Client: This site has a strip of hydrophobic helical side chains with acids and bases along its edges. How does a small binder cover the nonpolar part while accommodating the charges?

Consultant: That is the problem posed by the ArnR1-like winged helix-turn-helix domain-containing protein from Hadesarchaea archaeon. The structures and every shift in binding discussed here are computed, with no measurement to confirm them.

Client: The target sequence is: MAVRDVIRWLGESEHAKKVFEEIGKGRIGAMELGKSLGMKWWLLRHILEELKEEGLVTEEEDGYVLTQKGEEVREILGSLEKVKEV

The starting design, a 72-residue minibinder, is: QNASSSSELFYEAIRILRRAINKARSEGLLKIKAAKLREIAKNLLELAKRKIGASGKATKEFEKLIKLLEAQ

Computed backbone of the complex, before any changes:
């Protein structure tokens, strides 16, 4: 159920997509992530909680990383982004 | 199961691709857009083959979409 909404959610939410893509570039802590994206902390915290709830990211001692599901979603979204150019 | 979970993600991708095809058809632009849509479908097909296998249902759905787009 939740799995089928994840691709749509990230395709439709620019803020969630930006956070997800930045974590996909490599391990990153919440503070550096907020600075890199210029994002308000309350919004970033909310998005990170949603990404964790969907099983896309996990928080480790030294930052956020994508889960295996997150890596699969990242690969699928990368291909689907080209649909916008059609 | 990882294969089952991956299959569900690919079905959502199939749904998005079908919507793009239907939109292009309704605009009368499918013949012009088919080559790019086919390229996207082929990339997703190759990914699906790696993640869920060549005989998976979602993989076969991508093959059907590619054949439809080739017929344009």
């Amino acid at each position: 159920m939740a799995v089928r909404d994840v691709i749509r959610w990230l395709g439709e939410s620019e803020h969630a997509k930006k956070v997800f893509e930045e974590i996909g570039k490599g391990r990153i802590g919440a503070m550096e992530l907020g600075k890199s994206l210029g994002m308000k902390w309350w919004l970033l915290r909310h998005i990170l909680e949603e990404l964790k709830e969907e099983g896309l990211v996990t928080e480790e001692e030294d930052g956020y990383v994508l889960t295996q599901k997150g890596e699969e979603v990242r690969e699928i979204l990368g291909s689907l982004e080209k649909v916008k150019e059609v | 199961q990882n294969a089952s979970s991956s299959s569900e993600l690919f079905y959502e991708a199939i749904r998005i691709l079908r919507r793009a095809i239907n939109k292009a058809r309704s605009e009368g632009l499918l013949k012009i857009k088919a080559a790019k849509l086919r390229e996207i479908a082929k990339n997703l097909l190759e990914l699906a083959k790696r993640k869920i296998g060549a005989s998976g249902k979602a993989t076969k759905e991508f093959e059907k979409l590619i054949k439809l787009l080739e017929a344009q």

Its first two helices face the target, and all edits are to the binder. What does E8→A + E12→Q + L37→D do?

Consultant: E8 has no lasting contact, E12 lies against target D5 and I7, and L37 touches target V86. Predicted affinity falls sharply, and no reliable binding mode emerges. A carboxylate may be a poor neighbor for valine, though the edits cannot be separated.

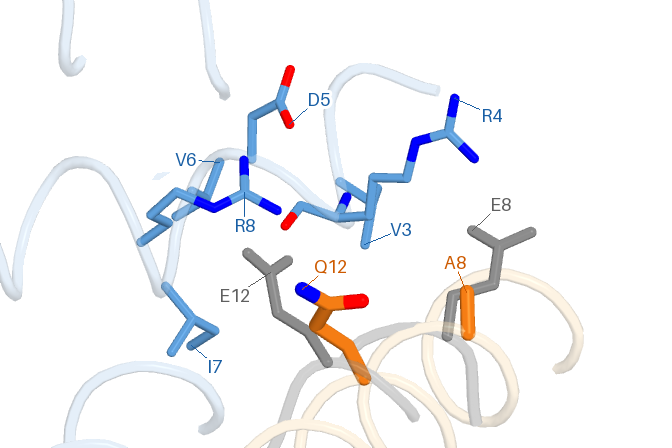
E12→Q and E8→A near target V3 to R8, overlaid on the earlier pose, with old side chains gray, new ones orange and target residues blue. The close-ups each come from a single predicted structure, whose polar contacts are dashed; the discussion ignores those that don't recur across predictions.

Client: How about E12→S + L44→H + K51→L?

Consultant: Besides changing E12, this replaces L44, which meets target I76 and S79, and K51, which forms a salt bridge with target E75. The design is far less likely to bind, by the model, and finds no clear placement. Losing both a hydrophobic contact and an ion pair could explain that.

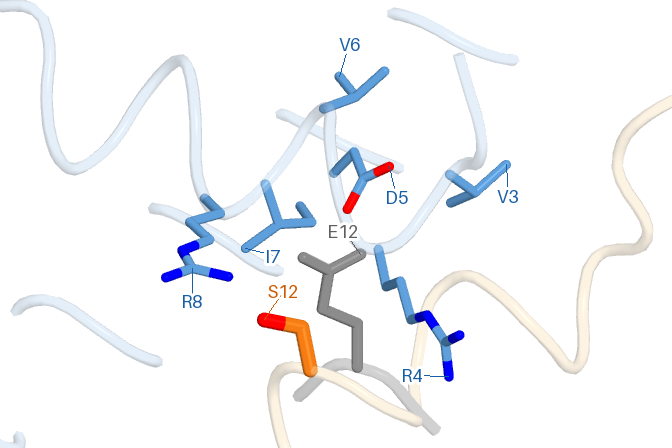
E12→S beside target V3 to R8.

Client: And L37→P alone?

Consultant: L37 sits in helix 2, against target V86. The edit is predicted to be severely damaging, leaving no dependable complex. Proline lacks a backbone NH and probably distorts this contact helix.

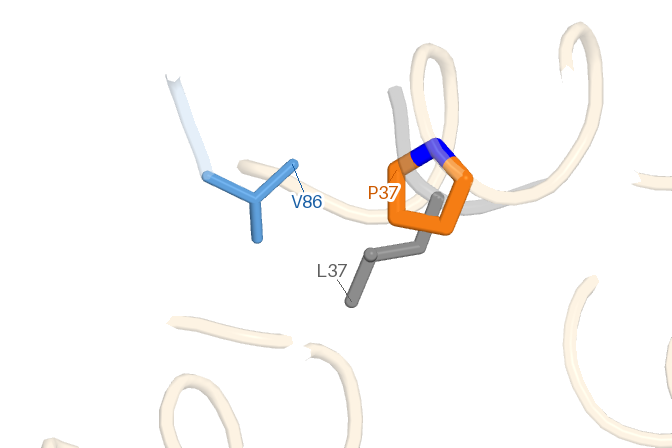
L37→P with target V86.

Client: What about L68→F?

Consultant: L68 is in helix 3, without steady target contact. This design outperforms the start in silico and becomes the working design. F68 stays off the interface too, but binder L44 now reaches target L80, and binder R15 is no longer crowded against target R8. Any effect is presumably indirect, perhaps through the binder's own packing.

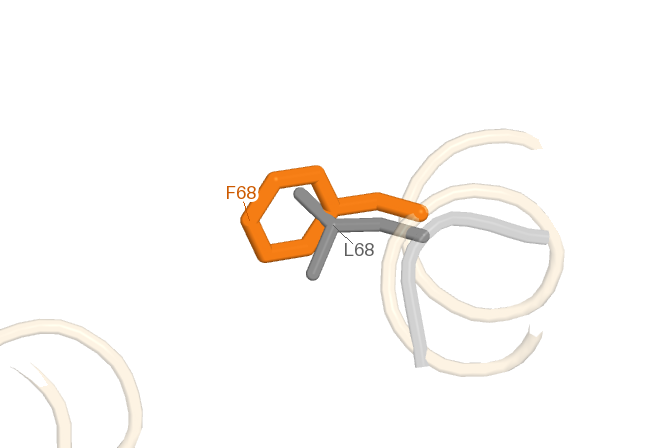
L68→F, with no target residue near enough to draw.

Client: With F68 in place, how does E12→D + A20→V + L37→G + K51→D fare?

Consultant: In the working design, E12 hydrogen-bonds to the backbone of target V6 and I7. A20 grazes target V83, L37 touches V86 and K51 pairs with E75. The set is predicted to destabilize the complex greatly, and no convincing arrangement remains. Aspartate may be too short at 12 and repelled at 51, while glycine leaves nothing to cover V86.

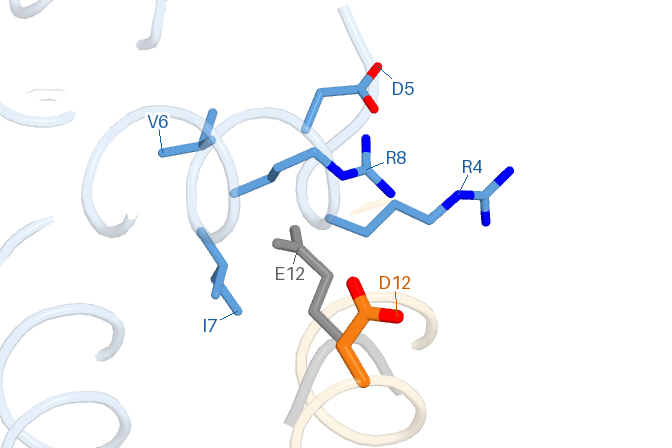
E12→D beside target R4 to R8.

Client: What happens with L9→A + E12→Q + K33→R?

Consultant: L9 rests on target K69 and V73, E12 has its backbone bonds, and K33 hydrogen-bonds to the backbone of target V86. Predicted affinity falls. A9 only brushes target I7 and I76, Q12 keeps the bond to I7 but not V6, and R33 touches V86 without bonding. These losses may add up.

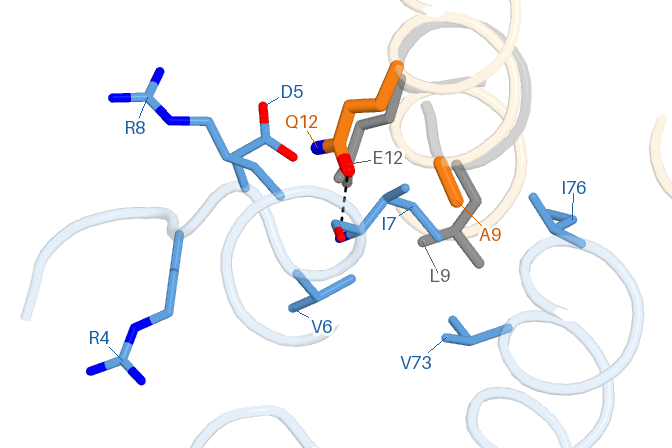
E12→Q and L9→A with target R4 to R8, V73 and I76.

Client: And F10→K + E12→K + A13→V?

Consultant: In helix 1, F10 covers target I76, E12 bonds to the target backbone, and A13 meets target L80. The design underperforms badly in silico, with no trustworthy pose. Lysine cannot accept E12's hydrogen bonds, and a second lysine beside I76 may be costly.

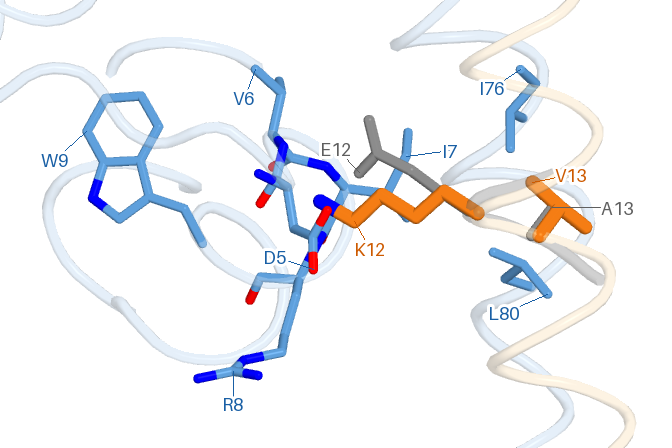
E12→K and A13→V near target D5 to W9, I76 and L80, overlaid on the earlier pose.

Client: Suppose we take E12→W + A13→F + K33→M + K51→H?

Consultant: The old residues contact target I7, L80, V86 and E75, respectively. The combination is predicted to be highly damaging, and its placement is uncertain. Two adjacent large rings may not fit, and methionine cannot reproduce K33's hydrogen bond.

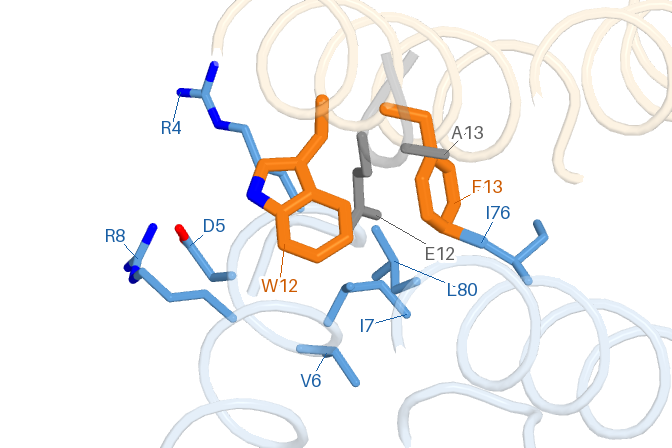
E12→W and A13→F with target R4 to R8, I76 and L80.

Client: What of E12→D + A13→N + E39→Y + L44→K?

Consultant: E12 bonds to the target backbone, A13 and L44 both meet target L80, and E39 skims target K82. Binding becomes much less likely, by the model, with no settled complex. Polar groups around L80 would plausibly give up water for little return.

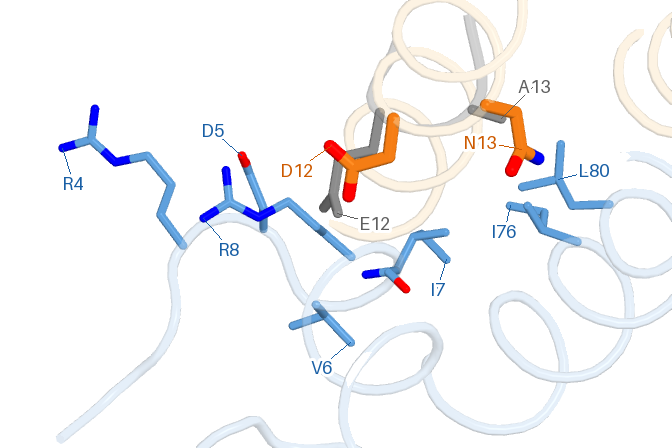
E12→D and A13→N near target R4 to R8, I76 and L80, overlaid on the earlier pose.

Client: How does Q1→S + E12→F + N43→R + I52→E compare?

Consultant: Q1 hydrogen-bonds to target Q68, and E12 to the backbone of V6 and I7. N43 just reaches target S79 and K82, while I52 has no regular partner. The design underperforms in silico. S1 and E52 make no steady contact, F12 leans on target R4, I7 and L80 without hydrogen bonds, and R43 brings positive charge near K82. Binder R50 gains a salt bridge, but R15 and K36 lose theirs. The added packing apparently cannot offset the polar losses.

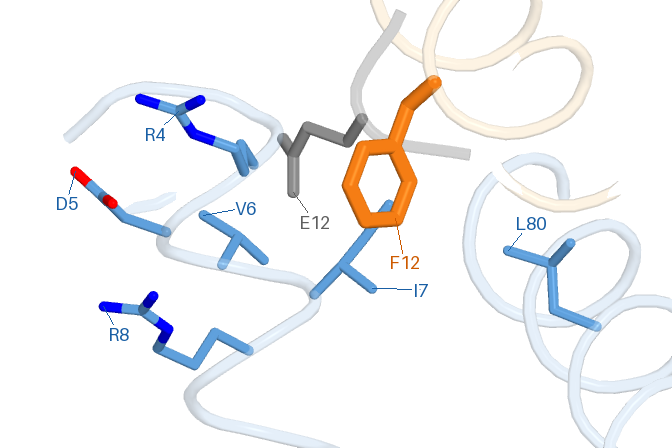
E12→F with target R4 to R8 and L80.

Client: And S6→L + A13→R + R19→K?

Consultant: S6 hydrogen-bonds to target E72, A13 sits against L80, and R19 grazes target R8. Predicted affinity drops steeply. The binder shifts: L6 meets target V3, R13 bonds to the L80 backbone and touches V83, and K19 has no stable partner. Binder L9 and F10 leave target V73 and I76. Arginine may need more room than this spot offers, displacing helix 1.

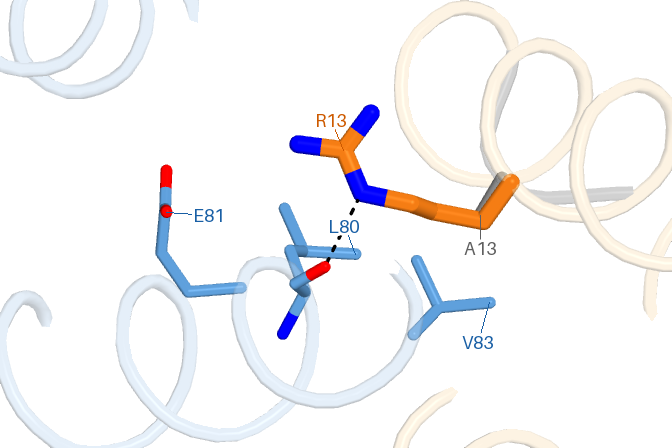
A13→R with target L80, E81 and V83, the old binder overlaid on the new pose.

Client: What does S5→E + A24→P + L37→F + K51→R do?

Consultant: S5 and A24 lack steady contacts, L37 touches target V86, and K51 lies along target E72 while pairing with E75. The set is predicted to stabilize the complex and is carried forward. E5 forms a salt bridge with target K69, F37 and R51 preserve their predecessors' contacts, and P24 stays clear. Binder E12 also gains a bond to the backbone of target R8. The new ion pair may help, but no edit is isolated.

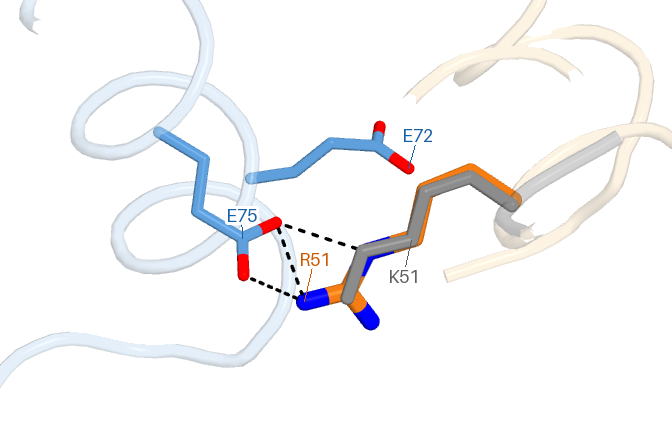
K51→R with target E72 and E75.

Client: From that working design, what about E12→M + K36→R + F37→K + L47→I?

Consultant: E12 now bonds to three target backbone positions, K36 and F37 touch target V86, and L47 rests on target E75. The edits are predicted to destabilize the complex severely, and no credible pose results. Methionine is a poor hydrogen-bond acceptor, and lysine probably suits V86 less than a ring does.

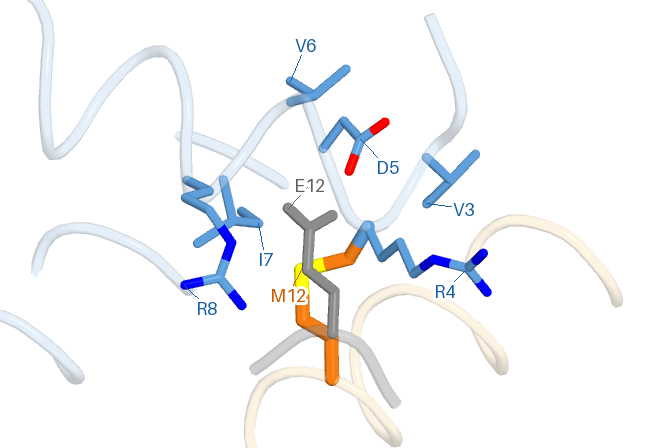
E12→M beside target V3 to R8.

Client: And I16→R + R19→E + K36→T + I40→Y?

Consultant: I16 spans target I7 and L80, R19 has no lasting partner, K36 touches target V86, and I40 meets K82 and V83. This design is far less likely to bind, by the model, and lacks a defined placement. Charge at 16 and extra bulk at 40 may both disturb the hydrophobic strip.

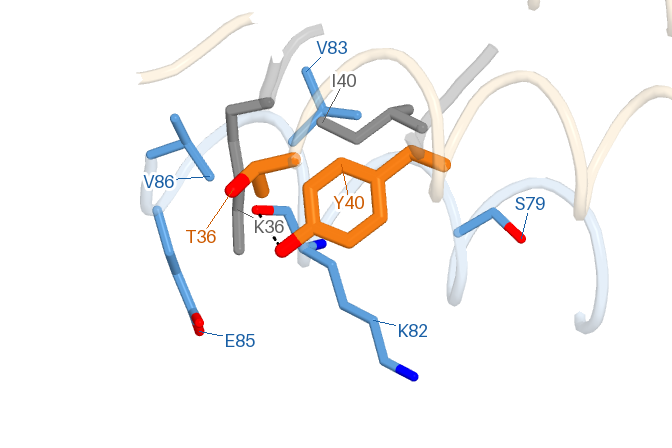
I40→Y and K36→T with target S79, K82, V83, E85 and V86.

Client: How about F10→D + I16→L + K33→Q + I40→N?

Consultant: F10 contacts target E72 and I76, I16 and I40 cover the strip, and K33 bonds to the V86 backbone. Predicted affinity plunges, with no reliable arrangement. Aspartate could repel E72, and asparagine offers target V83 little nonpolar surface.

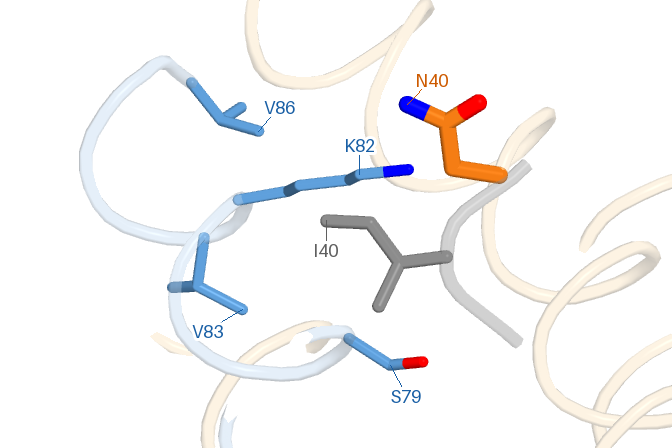
I40→N near target S79, K82, V83 and V86, overlaid on the earlier pose.

Client: What happens with Q1→N + F37→L + S55→K?

Consultant: Q1 now only skims target Q68, F37 touches V86, and S55 is off the interface. The design underperforms in silico. L37 still meets V86, and N1 and K55 hold no contacts, yet binder E12 loses its bonds to the backbone of target I7 and R8. That loss may matter, though the local contacts do not explain how it arises.

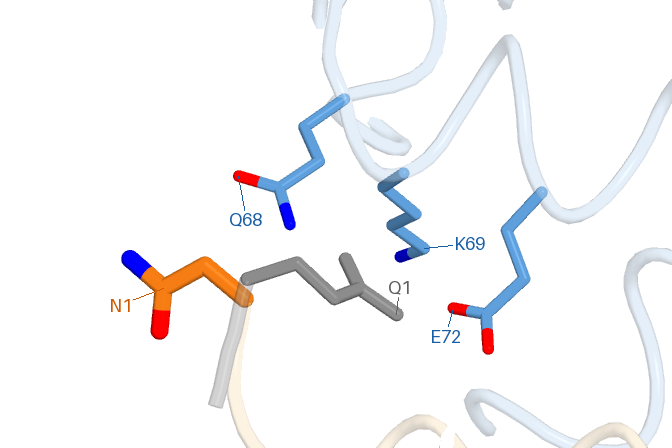
Q1→N with target Q68, K69 and E72.

Client: And E12→V by itself?

Consultant: E12 sits close to the like charge of target D5, touches I7, and bonds to the backbone of V6, I7 and R8. The edit is predicted to be damaging. V12 keeps only the I7 contact, binder R15 loses its salt bridge to D5, and L44 leaves target L80. Glutamate probably caps the exposed NH groups at the start of this target helix, which seems worth the nearby repulsion.

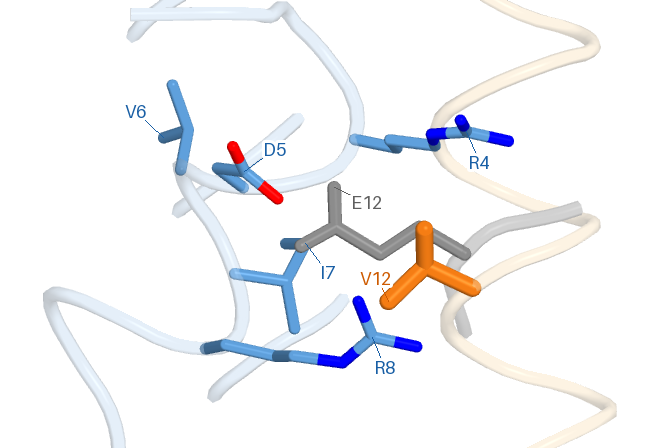
E12→V beside target R4 to R8.

Client: What about F10→H + I14→V + I32→G?

Consultant: F10 lies against target E72 and I76, while I14 and I32 have no steady target contact. The set is predicted to be advantageous and becomes the working design. H10 still covers I76 and adds a hydrogen bond to E72, while V14 and G32 remain off the interface. Binder A20 settles onto target V83, and R50 pairs with target E75. A polar ring plausibly suits this boundary between acid and hydrophobe, although the other edits may contribute.

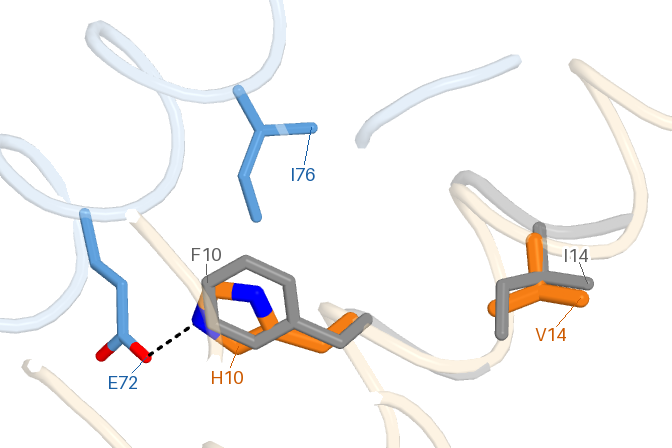
F10→H and I14→V with target E72 and I76.

Client: Building on that, how does L9→H + L17→I + A20→S + K36→M fare?

Consultant: L9 rests on target K69 and V73, L17 grazes V83, A20 sits against it, and K36 touches V86. Binding is much less likely, by the model, and no clear complex forms. Histidine and serine may be too polar for the valines they would face.

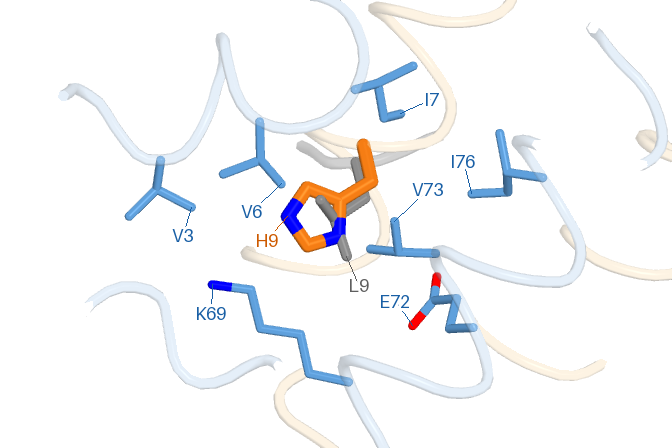
L9→H with target V3, V6, I7, K69, E72, V73 and I76.

Client: Which design comes out best overall?

Consultant: The one carrying S5→E + F10→H + I14→V + A24→P + I32→G + L37→F + K51→R + L68→F. It far outperforms the start in silico, with a confidently predicted interface.

Its sequence is: QNASESSELHYEAVRILRRAINKPRSEGLLKGKAAKFREIAKNLLELAKRRIGASGKATKEFEKLIKFLEAQ

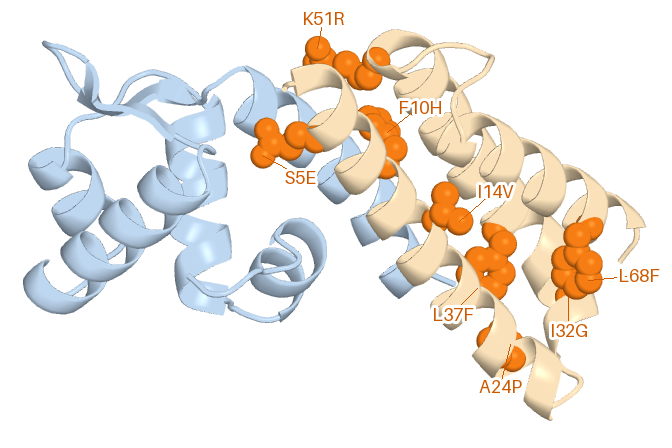
The final complex, with the target pale blue, the binder pale orange and side chains that differ from the start as orange spheres.

Client: So what does this target want from a binder?

Consultant: The predictions favor nonpolar cover for target I7, V73, I76, L80, V83 and V86, supplied by binder L9, I16, A20, F37, I40 and L44, with a small residue at 13. They favor glutamate at 12, reaching the target backbone around I7 and R8: every design that replaces it does worse, including the single valine edit.

Around the edge, they favor complementary polar groups. Binder E5 pairs with target K69, S6 and H10 bond to E72, R15 pairs with D5, R50 and R51 pair with E75, and K33 bonds to the V86 backbone.

They disfavor proline at 37 and, less certainly because those edits come in groups, bulk at 13, polar or charged replacements along the hydrophobic strip, and loss of the positive charge facing target E75.